Student: How does a binder grip a surface where greasy side chains lie among charges and exposed backbone? Burying hydrocarbon pays, but a polar group stripped of water needs a new partner. Our target is a zinc ribbon domain-containing protein from Sulfolobaceae.

Its sequence is: MRKMERQIEVGVKCKECGTINKRGRLFCYNCGSLIENEEVKDKILTTYLYNIVTNIDKMSEVLDAKKDYVLGDSLKADYYIEFKDHIELIFIIKSYNEFIRFIPASVNKNRIRYVLILAFKEKNVLEMANMRDDVDMYKLAIIHGEYKLIPLTNNNEK

The starting nanobody is: QVQLVESGGGLVQPGGSLRLSCAASGIDGGAFIMGWYRQAPGKQRELVARSNNEGSTKYADSVKGRFTISRDNDKSTVYLQMNSLKPEDTAVYYCNILALNDDSFSLDNSWGQGTQVTVSS

Folding the sequences together gives this model.
């Protein structure tokens, strides 16, 4: 065995652009896409679910919830929550390319709300003016070492 | 496995009081919301009161000022103090917990078996 042990640093390859990133990076330093691992995805999801569990003003009963839900033939949600009066499908969007390619169902059946968690870095702020009424968007941020989900709402917000 | 044990139901005259309790076991995680729902015969189940792990509360309009939800911080136990009871409060009362499971990173939704409250002269 040669003297390679000190030169072998375990890095994480960005799935979007292929750049090797140091361990612990949240976003690829080259393209801004999320550095995927199960711990990061789980932490993003539990940050959202924490808001569900702590929202005391919600009156609607949760009937079912599960990971990795497939709607019809084509939409794979990271999480599914069935409320008495609507369904939430949660999608962790890991890159700008995934965001611009995301297409919710053209006809909203079963009172579905699409929740997009934008987990990538982008300099330009996305404009919300043309989003569908059944799509809720959040941006992942790190504030004081903690994951936060910042609502990306229409500018008509009061 | 979350298990809920309810107690405190019974028969009481109008204007009377009852205190319901619900003890939860098997909760593994940081965040949860516990509360009480009720279902009268032939009616849909409805929220009565709920409390989250931070102490915030929510009440149905029909019980505000008469019912008080409280928690025992040392136990996963929630109480419903029901005062000034009316015949329309007659129902089966169910304890419910919605908990964030840190091991599965998923929501666990659990129900008690229910306790009967009957308000009748």
């Amino acid at each position: 065995m040669r003297k390679m042990e000190r030169q072998i640093e375990v890095g994480v390859k960005c799935k979007e652009c292929g750049t090797i990133n140091k361990r612990g990076r949240l976003f690829c330093y080259n393209c801004g896409s999320l550095i995927e691992n199960e711990e990061v995805k789980d932490k993003i999801l539990t940050t959202y679910l924490y808001n569900i569990v702590t929202n005391i003003d919600k009156m609607s009963e949760v009937l079912d919830a599960k990971k990795d839900y497939v709607l019809g033939d084509s939409l794979k949600a990271d999480y599914y929550i069935e409320f008495k009066d609507h369904i939430e499908l949660i999608f962790i969007i890991k890159s700008y390319n995934e965001f611009i390619r995301f297409i919710p169902a053209s006809v909203n059946k079963n009172r579905i709300r699409y929740v997009l968690i934008l987990a990538f870095k982008e300099k330009n702020v996305l404009e919300m003016a043309n989003m569908r009424d059944d799509v809720d968007m959040y941006k992942l941020a790190i504030i004081h070492g903690e994951y936060k989900l910042i609502p990306l709402t229409n500018n008509n917000e009061k | 496995q979350v298990q809920l044990v309810e107690s405190g139901g019974g028969l009481v005259q109008p204007g009377g009081s009852l205190r319901l309790s619900c003890a939860a076991s098997g909760i593994d995680g940081g965040a949860f919301i516990m509360g009480w729902y009720r279902q009268a015969p032939g009616k849909q189940r409805e929220l009565v009161a709920r409390s989250n792990n931070e102490g915030s509360t929510k009440y149905a309009d029909s019980v505000k000022g008469r019912f008080t939800i409280s928690r025992d911080n040392d136990k996963s136990t929630v109480y419903l103090q029901m005062n000034s009871l009316k015949p329309e409060d007659t129902a089966v009362y169910y304890c419910n917990i919605l908990a964030l499971n840190d091991d599965s990173f998923s929501l666990d939704n659990s129900w008690g078996q229910g306790t009967q409250v009957t308000v009748s002269s």

Tutor: All structures and shifts in binding here are computed, with no measurement to confirm them. Each variant changes the best nanobody so far, the template, and is compared with it. Numbering runs sequentially along each chain, and residues are the binder's unless marked as the target's.

Student: In CDR3, Leu100 lies against target Leu49 and Tyr50, and Phe105 against target Asp42 and Thr46. Do L100F and F105S weaken the interaction?

Tutor: Yes, the predicted interaction weakens greatly, and the template stays. No reliable complex emerges. Trading a broad ring for a small polar serine may be costly, but the two changes aren't separated.

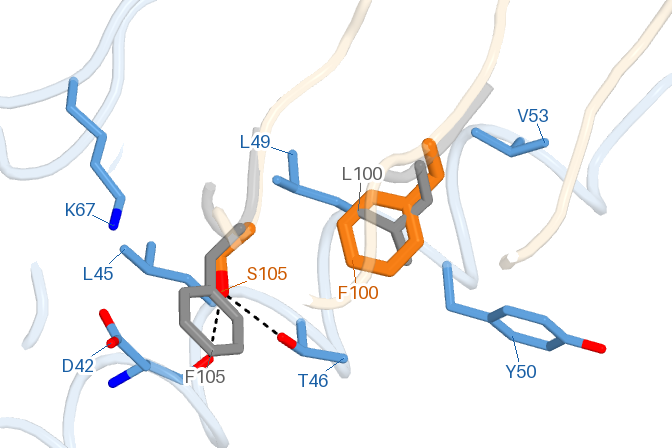
L100F and F105S near target Asp42, Thr46, Leu49 and Tyr50, with old side chains gray, new ones orange and target residues blue. Dashes in these pictures mark polar contacts in a single prediction; the text follows the consensus of the predictions, so the two can differ.

Student: Phe32 in CDR1 grazes target Val53, and Asn109 in CDR3 hydrogen-bonds to the backbone of target Val62. Up, down, or flat: binding after F32Y and N109T?

Tutor: Up, by prediction, and both join the template. Tyr32 still grazes target Val53, Thr109 only brushes target Val62, and Ser104's backbone gains a hydrogen bond to target Lys67. The contacts don't reveal which change matters.

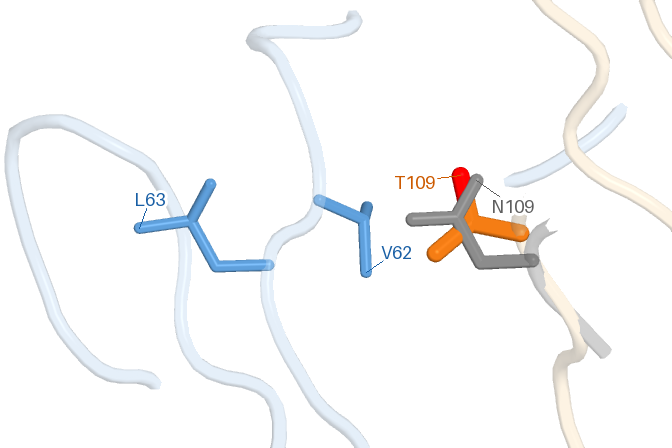
N109T beside target Val62 and Leu63.

Student: Lys58 in CDR2 touches target Ile56 and bonds to target Asp57's backbone. Leu98 in CDR3 meets target Val53, Met59 and Val62. Do K58F and L98I help or hurt?

Tutor: They hurt predicted binding and are dropped. Phe58 keeps the packing without the hydrogen bond, Ile98 misses target Val53, and Arg50 loses its bond to target Ile56's backbone. Either lost polar contacts or altered branching could be responsible.

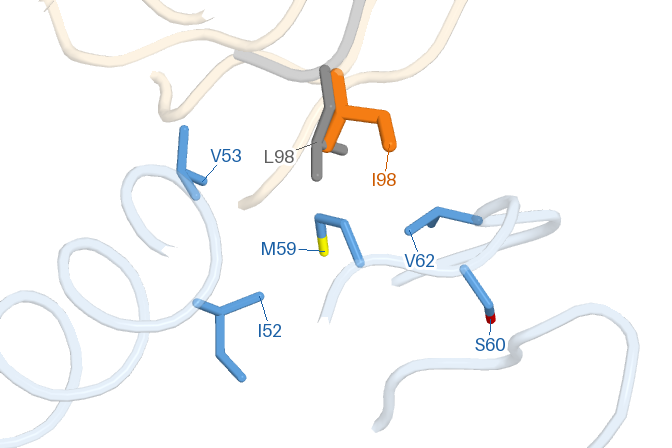
L98I among target Val53, Met59 and Val62.

Student: Tyr32 skims target Val53, while Leu100 rests on target Leu49 and Tyr50. Do Y32L and L100S weaken the interaction?

Tutor: Yes, severely in the model, so neither stays. There is no dependable pose to inspect. Serine probably covers the target's greasy helix poorly, though losing the ring at 32 could also unsettle CDR1.

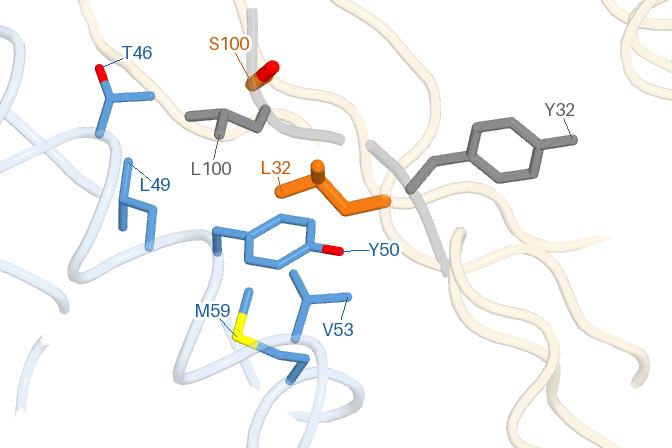
Y32L and L100S near target Leu49, Tyr50 and Val53.

Student: Glu54 in CDR2 hydrogen-bonds to target Tyr50, and the backbone of Ser104 in CDR3 to target Lys67. Up, down, or flat after E54D and S104T?

Tutor: Predicted binding is far down, and the template stands. Thr104 keeps the backbone bond, but Asp54 makes no lasting contact and Ser56 leaves target Ile56. The shorter acid may hold its charge awkwardly, or threonine may strain its loop.

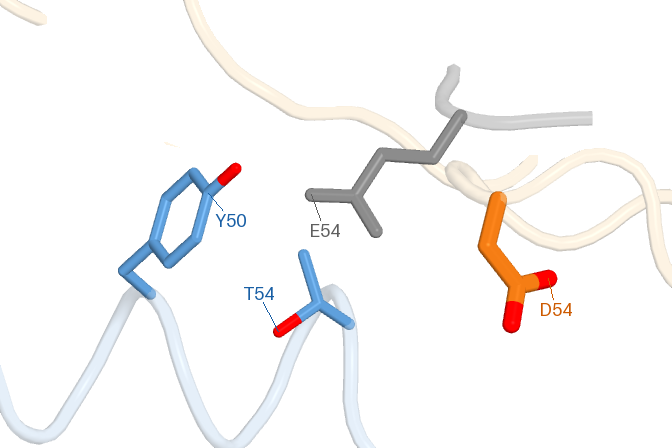
E54D beside target Tyr50 and Thr54.

Student: Ile33 in CDR1 contacts target Ile56 and Met59, and Ser56 in CDR2 also meets target Ile56. Do I33G and S56Y help or hurt?

Tutor: Neither, as modelled, so they aren't kept. Gly33 makes only glancing contact, while Tyr56 lies on target Ile56. Tyr37 and Arg50 pick up target Ser60, but polar links to target Tyr50, Ile56 and Glu61 disappear. Gains and losses may cancel.

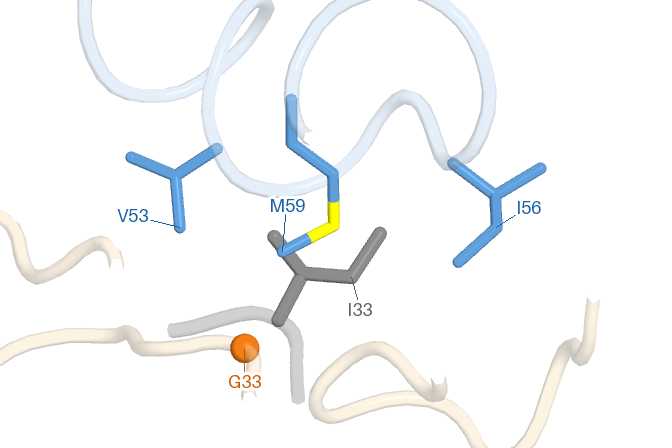
I33G near target Val53, Ile56 and Met59.

Student: So Ile33 still sits against target Ile56 and Met59. Does I33T weaken the interaction?

Tutor: No, the predicted interaction tightens, and I33T enters the template. Thr33 hydrogen-bonds to target Val53's backbone. Lys58 gains a salt bridge to target Asp57, although Arg45 loses one to target Glu61 and CDR3 gives up bonds to target Lys67 and Tyr79. Threonine is branched like isoleucine but carries a hydroxyl, which probably suits the exposed backbone where the target's helix ends.

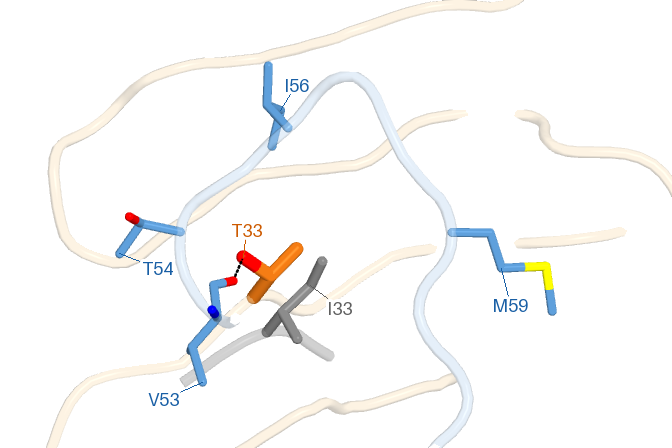
I33T beside target Val53, Thr54, Ile56 and Met59.

Student: Asn53 in CDR2 brushes target Tyr50 and Thr54, and Glu54 bonds to that tyrosine. Phe105 covers target Asp42, Leu45 and Lys67. Up, down, or flat after N53I, E54G and F105I?

Tutor: Flat, by prediction, and the template is unchanged. Ile53 remains peripheral and Gly54 loses contact. Ile105 meets target Asp42 and Thr46, preserving a bond from its own backbone to target Tyr79. Unless the changes offset one another, Glu54 seems dispensable and another hydrophobe can serve at 105.

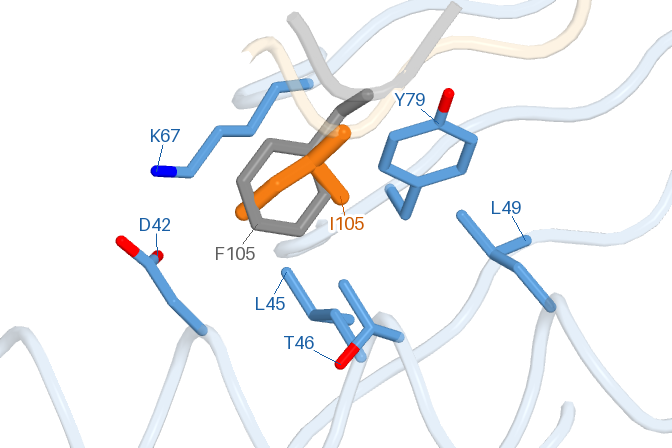
F105I among target Asp42, Thr46, Lys67 and Tyr79.

Student: Thr33 bonds to target Val53, Arg50 in CDR2 lies along target Ile56 and Met59, and Ser106 in CDR3 grazes target Tyr79. Do T33D, R50P and S106W help or hurt?

Tutor: They hurt predicted binding badly and are discarded. The model finds no convincing placement. Aspartate lacks threonine's hydrogen-bond donor, proline may distort its strand, and tryptophan adds bulk, so any could contribute.

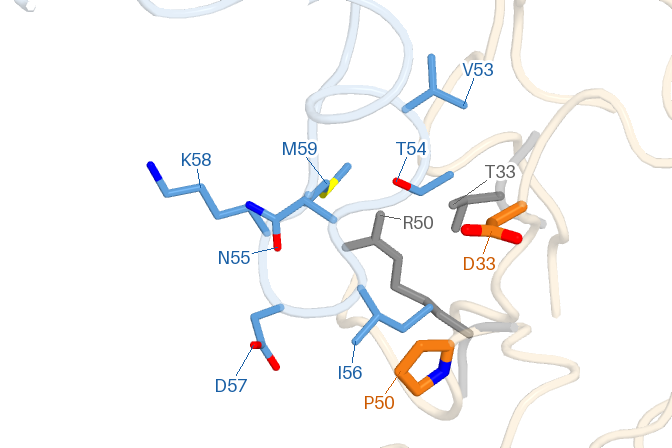
T33D and R50P laid onto the template's pose, near target Val53, Ile56 and Met59.

Student: Thr33 and CDR2's Asn52 bond to the backbone of target Val53 and Thr54 respectively, and Lys58 pairs with target Asp57. Do T33E, N52M and K58F weaken the interaction?

Tutor: Yes, the modelled interaction is much weaker, and none is kept. Glu33 scarcely reaches target Val53, Met52 spreads over the target's adjoining loop, and Phe58 meets target Met59. Packing apparently fails to replace the lost hydrogen bonds and charge pairing.

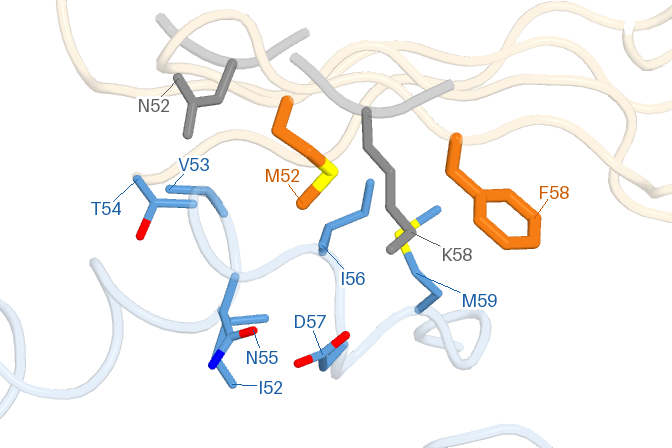
N52M and K58F near target Thr54, Ile56, Asp57 and Met59.

Student: Leu98 nestles against target Val53, Ser60 and Val62. Up, down, or flat after L98P?

Tutor: Far down, as computed, so leucine stays. No trustworthy pose remains. Proline has less reach and no backbone NH, so it probably removes packing and disturbs the base of CDR3.

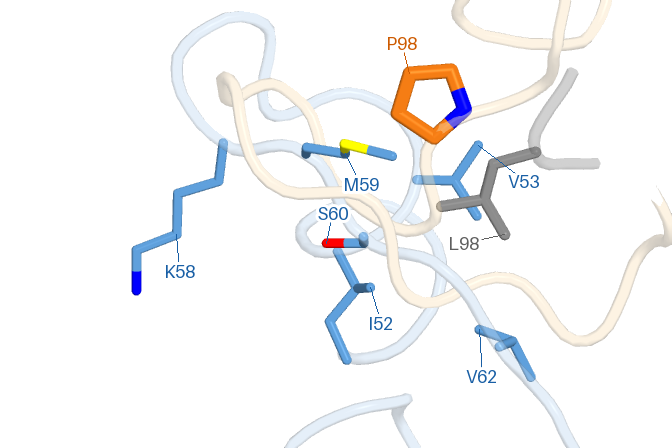
L98P laid onto the template's pose, near target Val53, Ser60 and Val62.

Student: Thr109 touches target Glu61 and Val62, bonding to the latter's backbone. Does T109N help or hurt?

Tutor: Neither, by prediction, and threonine stays. Asn109 touches and bonds to the same valine, so either small polar residue seems adequate.

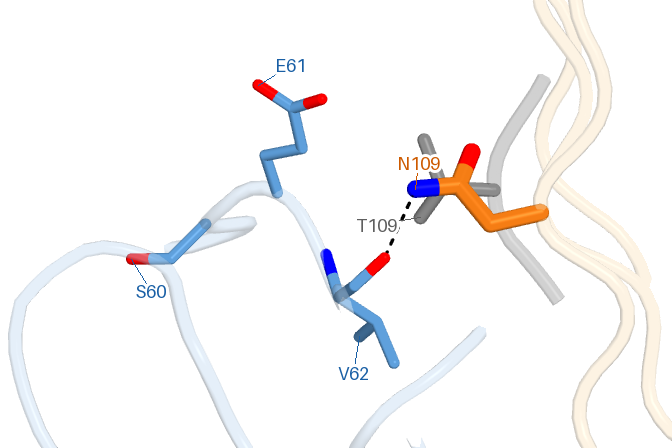
T109N beside target Ser60, Glu61 and Val62.

Student: Asp102 in CDR3 just reaches target Thr46. Does D102G weaken the interaction?

Tutor: No, the predicted interaction is essentially unaffected, and the template holds. Gly102 has no persistent contact, and Leu107 slips off target Val62. The aspartate probably contributes little.

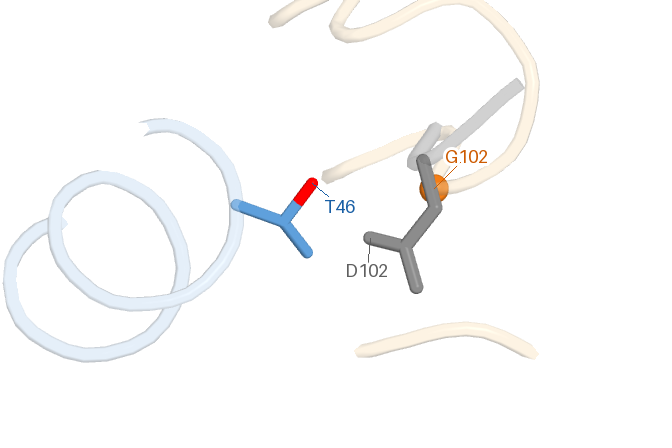
D102G near target Thr46.

Student: Ala31 in CDR1 meets target Tyr50, Arg50 meets target Ile56 and Met59, and Leu107 in CDR3 meets target Val62 and Ile81. Up, down, or flat after A31N, R50D and L107Y?

Tutor: Steeply down in the model, so all are dropped. The binder's placement is uncertain. Reversing a charge near target Asp57 could repel, tyrosine could crowd leucine's niche, or asparagine could fit poorly.

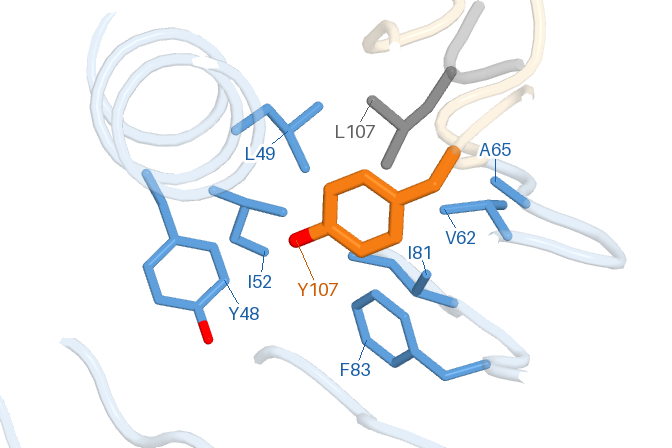
L107Y laid onto the template's pose, near target Leu49, Val62, Ala65 and Ile81.

Student: Ser56 touches target Ile56, Leu100 covers target Leu49, Tyr50 and Val53, and Ser104 now lacks a stable partner. Do S56R, L100F and S104D help or hurt?

Tutor: They help predicted binding, and all join the template. Phe100 spans target Thr46, Leu49 and Val53, Arg56 only skims target Ile56, and Asp104 stays free. The ring may cover the helix better, though the new charges could act at a distance. This also makes F105S the likelier culprit in the first variant.

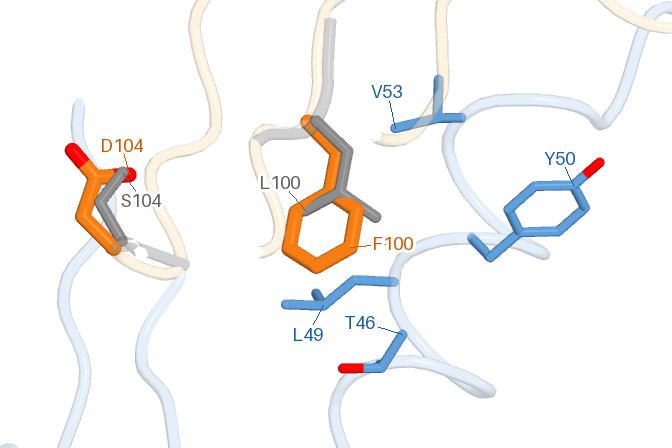
L100F and S104D with target Thr46, Leu49, Tyr50 and Val53.

Student: Arg50 and Asn52 bond to the backbone of target Ile56 and Thr54 respectively, while Thr57 in CDR2 grazes that isoleucine. Do R50K, N52D and T57S weaken the interaction?

Tutor: Yes, the predicted loss is large, and the template stays. Lys50 bonds to target Lys58's backbone instead, Asp52 loses asparagine's bond, Ser57 remains marginal, and Glu54 leaves target Tyr50. New bonds form nearby, but the original donors seem better placed.

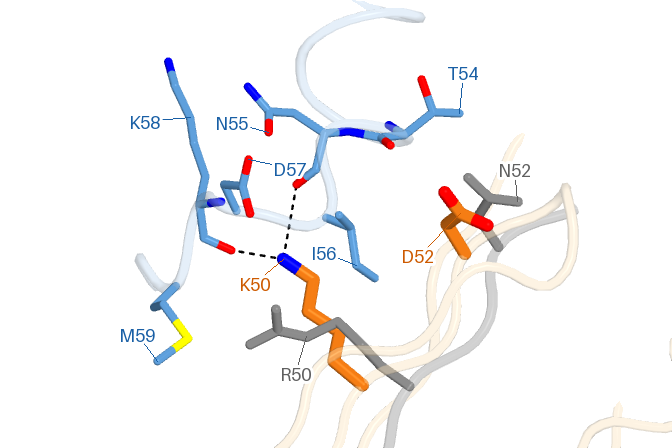
R50K and N52D near target Thr54, Ile56 and Lys58.

Student: Asn52 holds the target's backbone at its Thr54, as Thr109 does at target Val62. Up, down, or flat after N52D and T109N?

Tutor: Far down, by prediction, so neither is kept. Asn109 retains its bond, but Asp52 merely brushes target Thr54 and Ile56. Since T109N alone is neutral on the previous template, N52D is the likely cause: a carboxylate can't donate to a backbone carbonyl as an amide can.

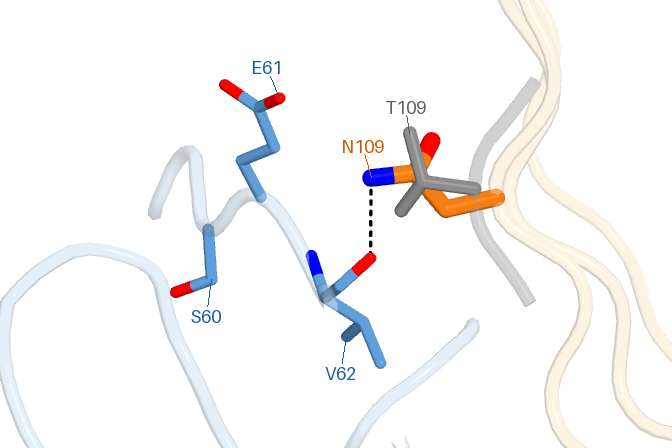
T109N with target Ser60, Glu61 and Val62.

Student: Arg56 and Thr57 lightly touch target Ile56, and Thr109 bonds to target Val62. Do R56A, T57A and T109I help or hurt?

Tutor: They hurt modelled binding and are dropped. Ala56 rests on target Ile56, while Ala57 only grazes it. Ile109 meets target Val62 and Asp64 without the hydrogen bond, and framework Trp111 loses its bond to target Glu61. Those polar losses may explain it, though the alanines could contribute.

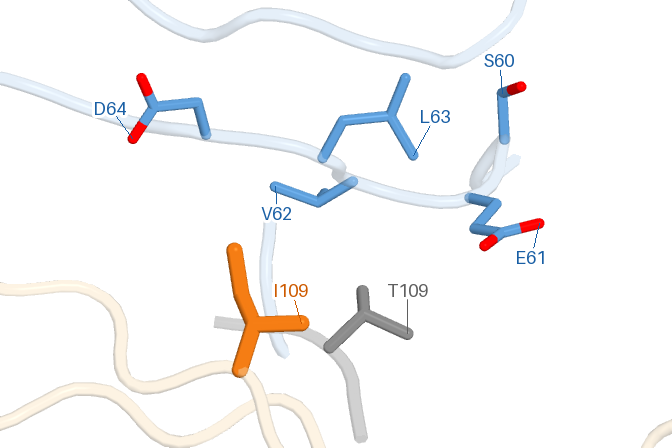
T109I near target Glu61, Val62 and Asp64.

Student: Which design comes out best overall?

Tutor: The template carrying F32Y, I33T, S56R, L100F, S104D and N109T. It is predicted to bind far better than the start, with a confidently modelled interface.

Its sequence is: QVQLVESGGGLVQPGGSLRLSCAASGIDGGAYTMGWYRQAPGKQRELVARSNNEGRTKYADSVKGRFTISRDNDKSTVYLQMNSLKPEDTAVYYCNILAFNDDDFSLDTSWGQGTQVTVSS

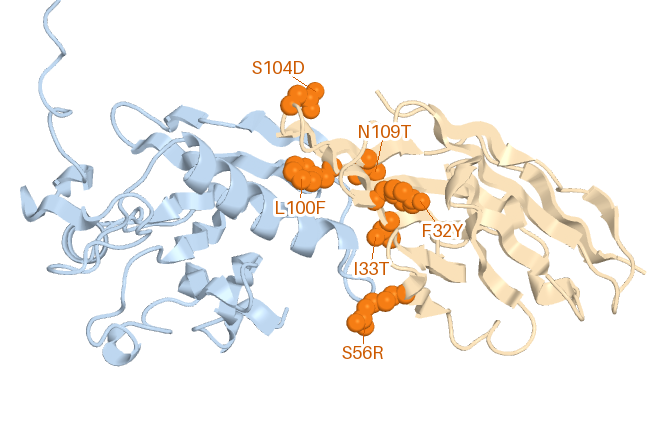
The whole final complex, with the target pale blue, the binder pale orange and side chains that differ from the start as orange spheres.

Student: What does this target want from a binder?

Tutor: The predictions favor hydrophobic CDR3 side chains over the target's helix and its neighbors. Leu98 covers target Val53 and Val62, Phe100 covers target Thr46, Leu49 and Val53, and Leu107 reaches target Ala65 and Ile81. Position 105 appears to accept phenylalanine or isoleucine.

They also favor hydrogen-bond donors facing exposed backbone: Thr33 to target Val53, Asn52 to target Thr54, Arg50 to target Ile56, and threonine or asparagine at 109 by target Val62. Lys58 adds a positive charge opposite target Asp57, while position 102 seems permissive.

They disfavor proline at 98 and, very probably, aspartate at 52. With less certainty, because those changes come in groups, they argue against acids at 33 or 50, aspartate at 54, phenylalanine at 58, and serine at 100 or 105.